# Reading a Nanobody Interface with Glutathione-Dependent Peroxiredoxin

The target is glutathione-dependent peroxiredoxin: MAIQIGDTLPNVNLYELSDQGPVALSTESLFSDKKVVIFALPGAFTPTCSAAHVPGFVVNADKIKALGVDEIICVSVNDAWVMGAWGHQQNATALRMLGDGSADFTEAVDLVKDLTGAGMGVRSQRYALIAVDGVVTWIGIDPTGLDQSSAESVMAQL

The starting nanobody, numbered sequentially rather than by an antibody scheme: EVQLVESGGGLVQPGGSLTLSCAASGSTSNIHFMAWYRQAPGKKRELVAGILRSGYAFYADSVKGRFTISRDNAKNSVYLQMNSLRAEDTAVYYCAVIPPKFDPEKHWGQGTLVTVSS

Every structure and every effect on binding described here is a computational prediction, not a measurement.

## The CDR loops and the target's N-terminal loop

The first mutant combines p.Phe33Leu, p.Phe102Leu and p.Lys106Arg, and computed binding stays about level. In CDR3, Phe102 lies against target Thr8, Glu28, Phe31, Ser32 and Gly134, of which leucine keeps only Glu28. In CDR1, Leu33 retains target Gly6 but loses Val135. Arg106, like the lysine it replaces, hydrogen-bonds to the target's Gly6 backbone and forms a salt bridge with Asp7.

Elsewhere, binder Lys101 loses its salt bridges to target Asp33 and Asp133, while binder His32 and Tyr56 gain packing. A level result can conceal opposing effects, so it does not show that each edit is neutral. The starting design remains the parent sequence, the best design so far and the basis of the next mutant.

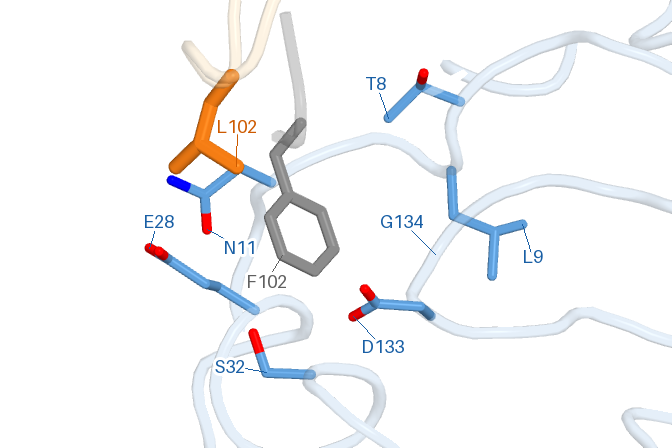
The p.Phe102Leu edit, with the old side chain in gray, the new one in orange and target residues including Thr8, Glu28 and Ser32 in blue. The close-ups each come from a single predicted structure, whose polar contacts are dashed; some don't hold up in repeat predictions, and the text doesn't count them.

The edit p.Pro104Arg is predicted to stabilize the complex. Proline at this CDR3 position has no lasting contact with the target. Arginine hydrogen-bonds to the backbone of target Thr8 and Ala108 and rests against Thr8 and Pro10, while binder Lys101 gains a hydrogen bond to target Ser32. A long side chain that donates hydrogen bonds plausibly suits this exposed backbone. The mutant becomes the parent sequence.

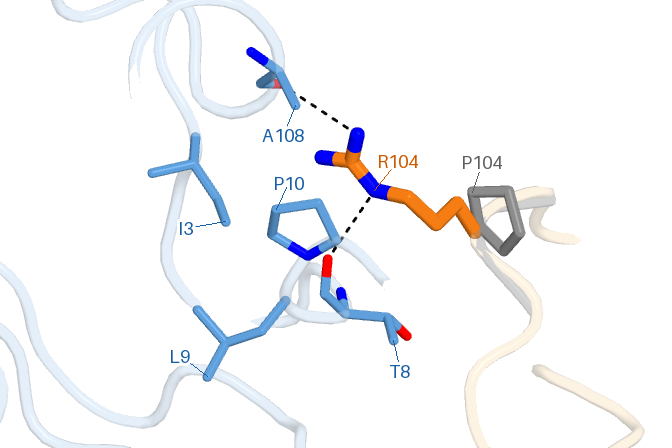
The p.Pro104Arg edit beside target Thr8, Pro10 and Ala108.

With p.Leu52Ile in CDR2, computed binding is essentially unchanged. Both isomers contact target Val132 and Val135, suggesting that this hydrophobic patch accepts either branching pattern. Leu52 stays.

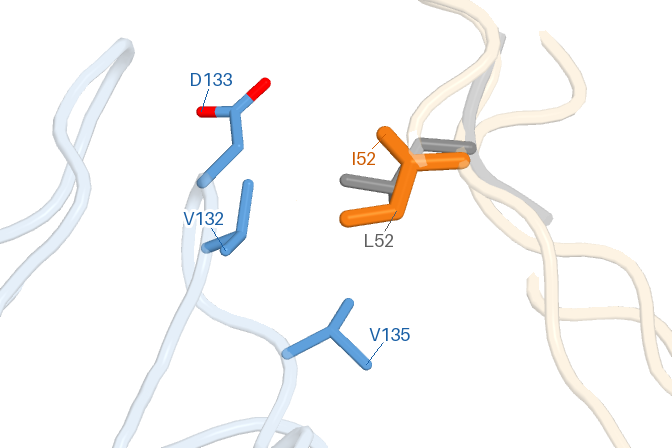
The p.Leu52Ile edit with target Val132, Asp133 and Val135.

Made alone, p.Phe33Leu comes out ahead in the prediction. Leucine again keeps target Gly6 and gives up Val135. Framework Lys64 gains a hydrogen bond to target Gln157, and binder Lys101 loses its bond to target Ser32. Reduced local contact does not explain a gain, although a smaller side chain may let the surfaces settle together more comfortably. Leu33 joins Arg104 in the parent sequence.

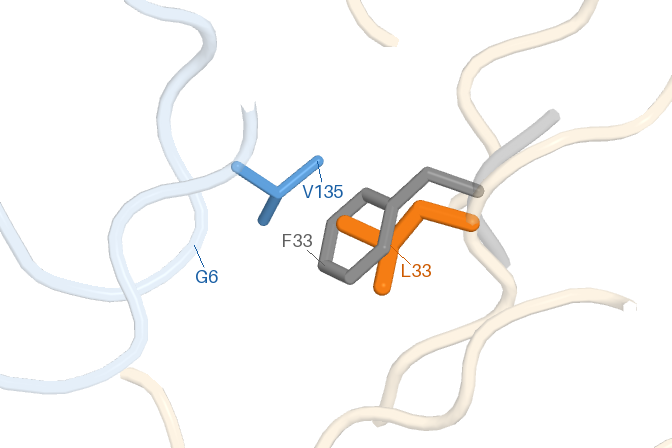
The p.Phe33Leu edit next to target Gly6 and Val135.

## CDR3 and CDR1 side chains

Computed binding goes down with p.Phe102Pro. Proline maintains none of the phenylalanine's contacts. Neighboring Lys101 also trades its salt bridges with target Asp33 and Asp133 for one with Glu28. The ring probably anchors this part of CDR3, and proline's constrained backbone may disturb the loop further. The parent sequence keeps Phe102.

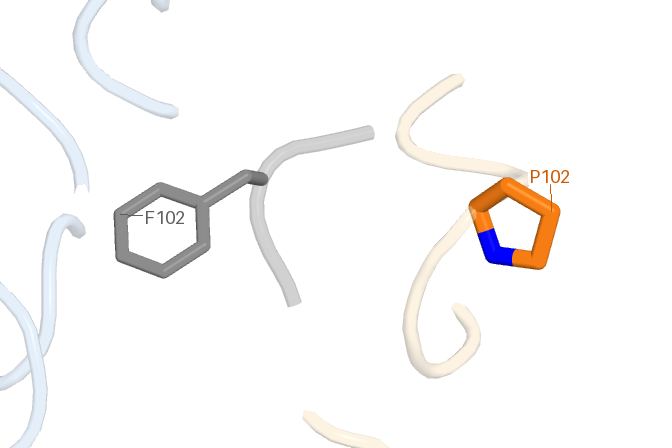
The p.Phe102Pro edit, with the old binder laid onto the new pose.

The p.Thr28Val mutant is expected to bind about as well as the parent sequence. Neither side chain at this CDR1 position engages the target persistently. Binder Leu33 picks up contact with target Val135 to no evident effect, and the edit is set aside.

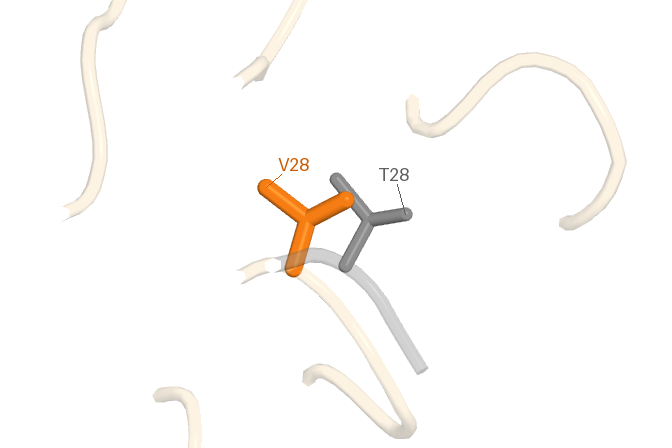
The p.Thr28Val edit, with no target residue close enough to draw.

For p.Asp103Ser, the prediction shows no real change. This CDR3 residue hydrogen-bonds to target Thr8 through its own backbone, which serine can do just as aspartate does. A main-chain contact often leaves some freedom in the choice of side chain. Asp103 is retained.

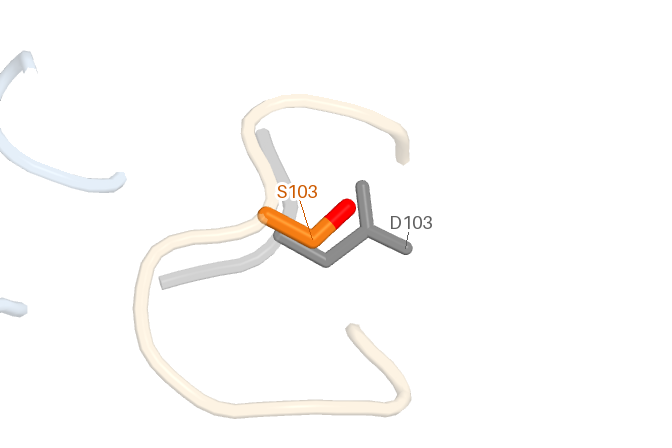
A close-up of p.Asp103Ser on the binder.

The edit p.Leu33Trp is predicted to destabilize the complex severely. Tryptophan reaches target Val135 as well as Gly6, but binder Phe58 loses Gly6, and binder Arg104 loses both its hydrogen bond and its packing with target Thr8. The bulky indole seems to act as a wedge, gaining contact for itself at the expense of other residues. Leu33 stays.

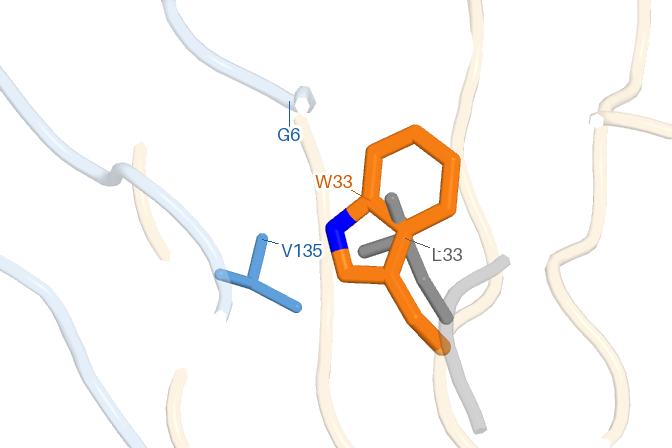
The p.Leu33Trp edit with target Gly6 and Val135.

The reversion p.Arg104Pro comes out roughly even in the prediction. Proline only grazes target Thr8, giving up arginine's hydrogen bond to that backbone and its packing against Thr8 and Pro10. The contacts do not explain why arginine helps earlier yet seems dispensable here. Its value may depend on the background, which now includes Leu33. The parent sequence keeps Arg104.

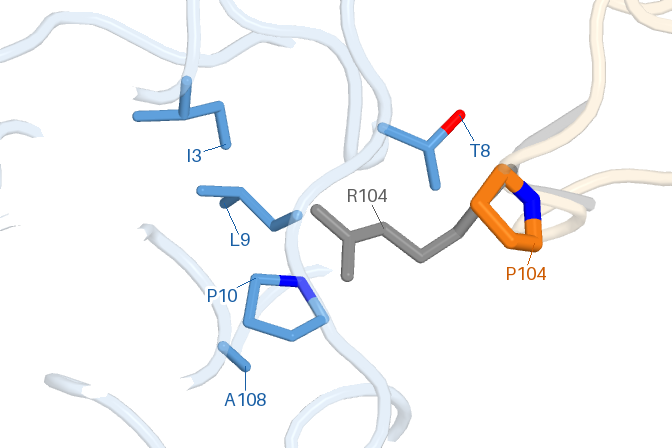
The p.Arg104Pro edit near target Thr8, Pro10 and Ala108.

A mutant carrying p.Leu33Tyr is expected to be a weaker binder. Tyrosine adds a hydrogen bond to the target's Gly6 backbone and contact with Val135, and binder Lys101 regains target Ser32. However, binder Lys106 loses its own bond to Gly6, binder Leu52 loses Val135, and Arg104 no longer lies against target Thr8. Tyrosine appears to compete for partners that other residues already serve. All the aromatic residues tried here trail leucine, which is kept.

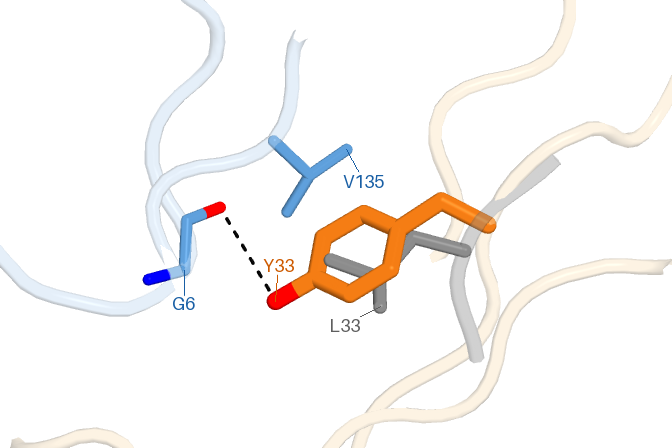
The p.Leu33Tyr edit beside target Gly6 and Val135.

Together, p.Leu33Phe, p.Pro99Leu and p.Arg104Pro come out behind in the prediction. Phe33 regains target Val135, position 99 has no persistent target contact before or after, and Pro104 merely brushes target Thr8. The earlier comparisons make Phe33 a reasonable suspect, but this mutant cannot separate its effect from those of the CDR3 edits. None is carried forward.

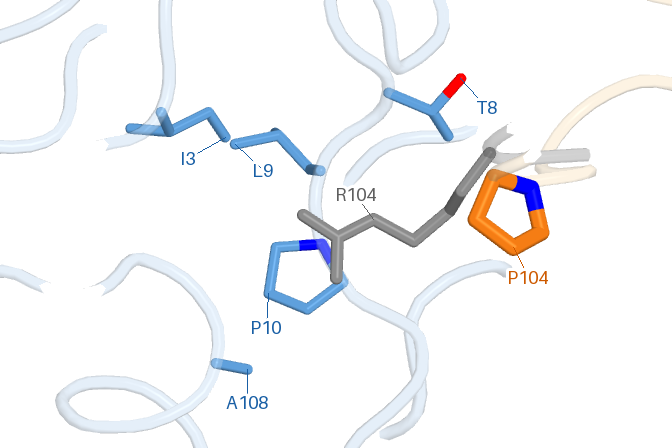
The p.Arg104Pro edit of this combination, with target Thr8, Pro10 and Ala108.

Computed binding falls steeply with p.Ile98Lys. Isoleucine, near the base of CDR3, makes only glancing contact with target Gly6 and Thr8, whereas lysine hydrogen-bonds to Thr8. One interpretation is that the bond cannot repay the cost of removing water from a charged group. Another is that isoleucine supports the loop's shape. Either way, a residue with little direct contact can matter greatly, and Ile98 stays.

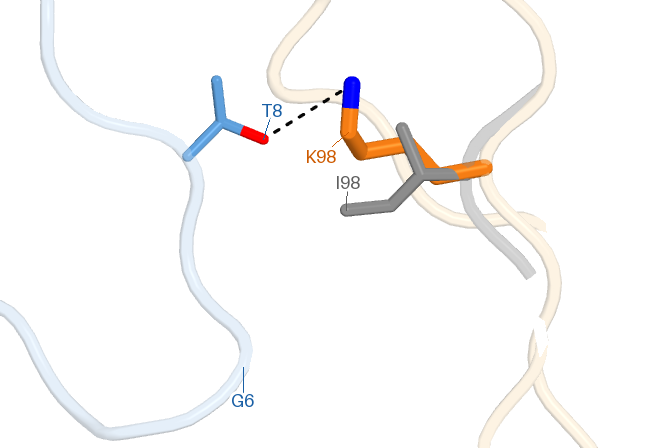
The p.Ile98Lys edit next to target Gly6 and Thr8.

## The periphery and the aromatic contacts

The combination of p.Thr28Val, p.Arg53Tyr and p.Pro100Gly is expected to be a stronger binder. These positions, in CDR1, CDR2 and CDR3 respectively, have no sustained target contact before or after, so contacts do not explain the gain. Altered loop flexibility or charge could contribute. Since p.Thr28Val alone makes little difference, the benefit probably involves one or both of the other edits, but neither is isolated. All three enter the parent sequence.

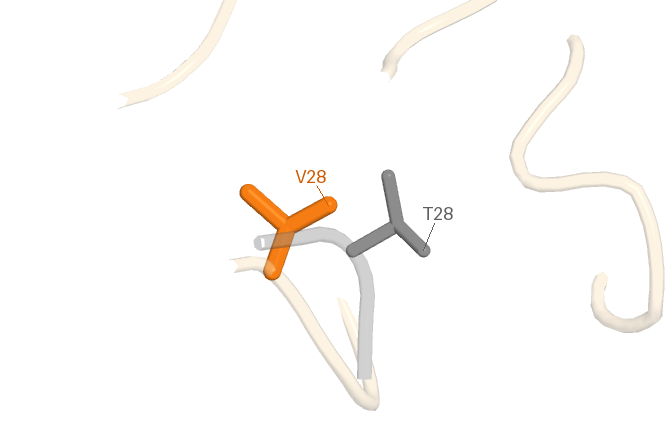
The p.Thr28Val edit of this combination, with no target residue close enough to draw.

In CDR2, p.Tyr56Trp is predicted to destabilize the complex. Tryptophan preserves contact with target Val132 but loses tyrosine's hydrogen bond to target Lys35. Meanwhile, target Thr8 loses contact with binder Phe102 and gains it with Ile98. Tyrosine likely fits because it offers both a ring for the valine and a hydroxyl for the lysine, and it is retained.

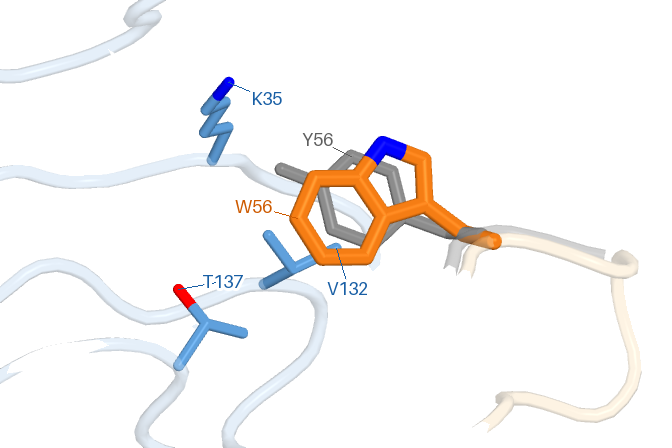
The p.Tyr56Trp edit with target Lys35, Val132 and Thr137.

Computed binding holds steady with p.Asn30Val. Neither asparagine nor valine at this CDR1 position maintains contact with the target, consistent with a tolerant peripheral site. The parent sequence is unchanged.

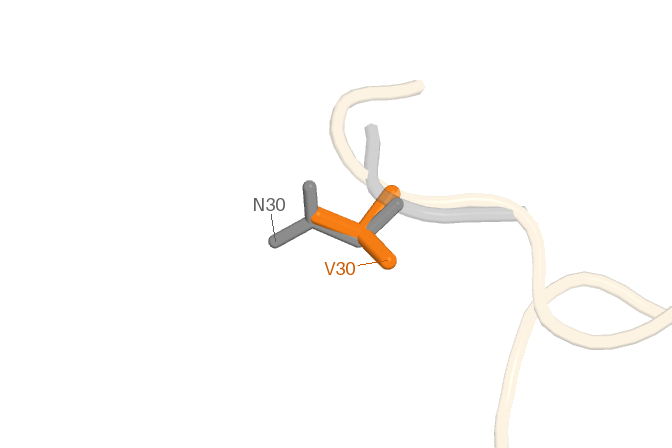
A close-up of p.Asn30Val on the binder.

The mutant with p.Leu33Phe, p.Phe58Leu and p.Phe102Ile comes out far behind in the prediction. In CDR2, Leu58 keeps target Ile5 and Thr137 but loses Gly6 and Val135, while Ile102 retains only target Glu28. Phe33 adds target Val135, and binder Tyr56 loses its bond to target Lys35. Removing two broadly contacting rings while restoring bulk at position 33 plausibly accounts for the drop, though each edit's share is unknown. None is kept.

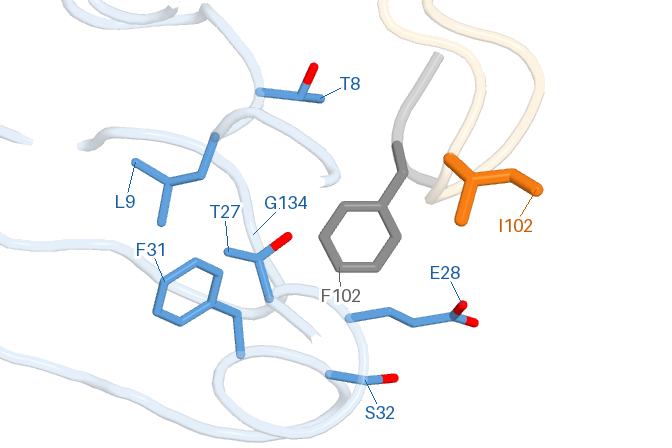
The p.Phe102Ile edit among target Thr8, Glu28, Phe31, Ser32 and Gly134.

## The interface as a whole

The best design overall carries p.Thr28Val, p.Phe33Leu, p.Arg53Tyr, p.Pro100Gly and p.Pro104Arg. It is expected to be a far stronger binder than the starting nanobody, and its interface is modelled with confidence.

Its sequence is: EVQLVESGGGLVQPGGSLTLSCAASGSVSNIHLMAWYRQAPGKKRELVAGILYSGYAFYADSVKGRFTISRDNAKNSVYLQMNSLRAEDTAVYYCAVIPGKFDREKHWGQGTLVTVSS

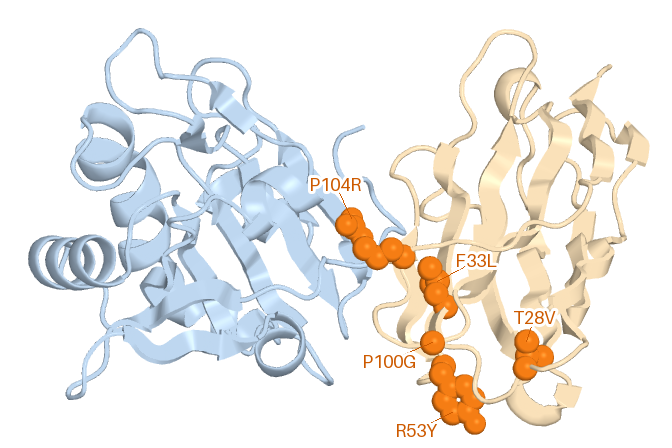
The whole final complex, with the target in pale blue, the binder in pale orange and side chains that differ from the start as orange spheres.

The predictions favor a binder that covers the target's N-terminal loop and its Val132 to Thr137 segment with well-fitted hydrophobic side chains. Binder Phe58 and Phe102 supply broad aromatic contact, Tyr56 combines packing with a hydrogen bond, and position 52 accepts leucine or isoleucine. Position 33 does best with leucine, even though aromatic residues there touch more of the target.

Around this packing, the favored design pairs binder Lys101 with target Asp33 and Asp133, and binder Lys106 with target Asp7. Binder His32, Arg104 and Lys106 hydrogen-bond to the target's backbone, although arginine's advantage appears in only one background. Binder positions 28, 30 and 103 tolerate the substitutions tried, while Tyr53 and Gly100 are supported only as a group with Val28.

The predictions argue against aromatic bulk at binder position 33, lysine at 98, tryptophan at 56, proline at 102, and probably the loss of both rings at 58 and 102. They favor side chains that fit without displacing their neighbors' contacts.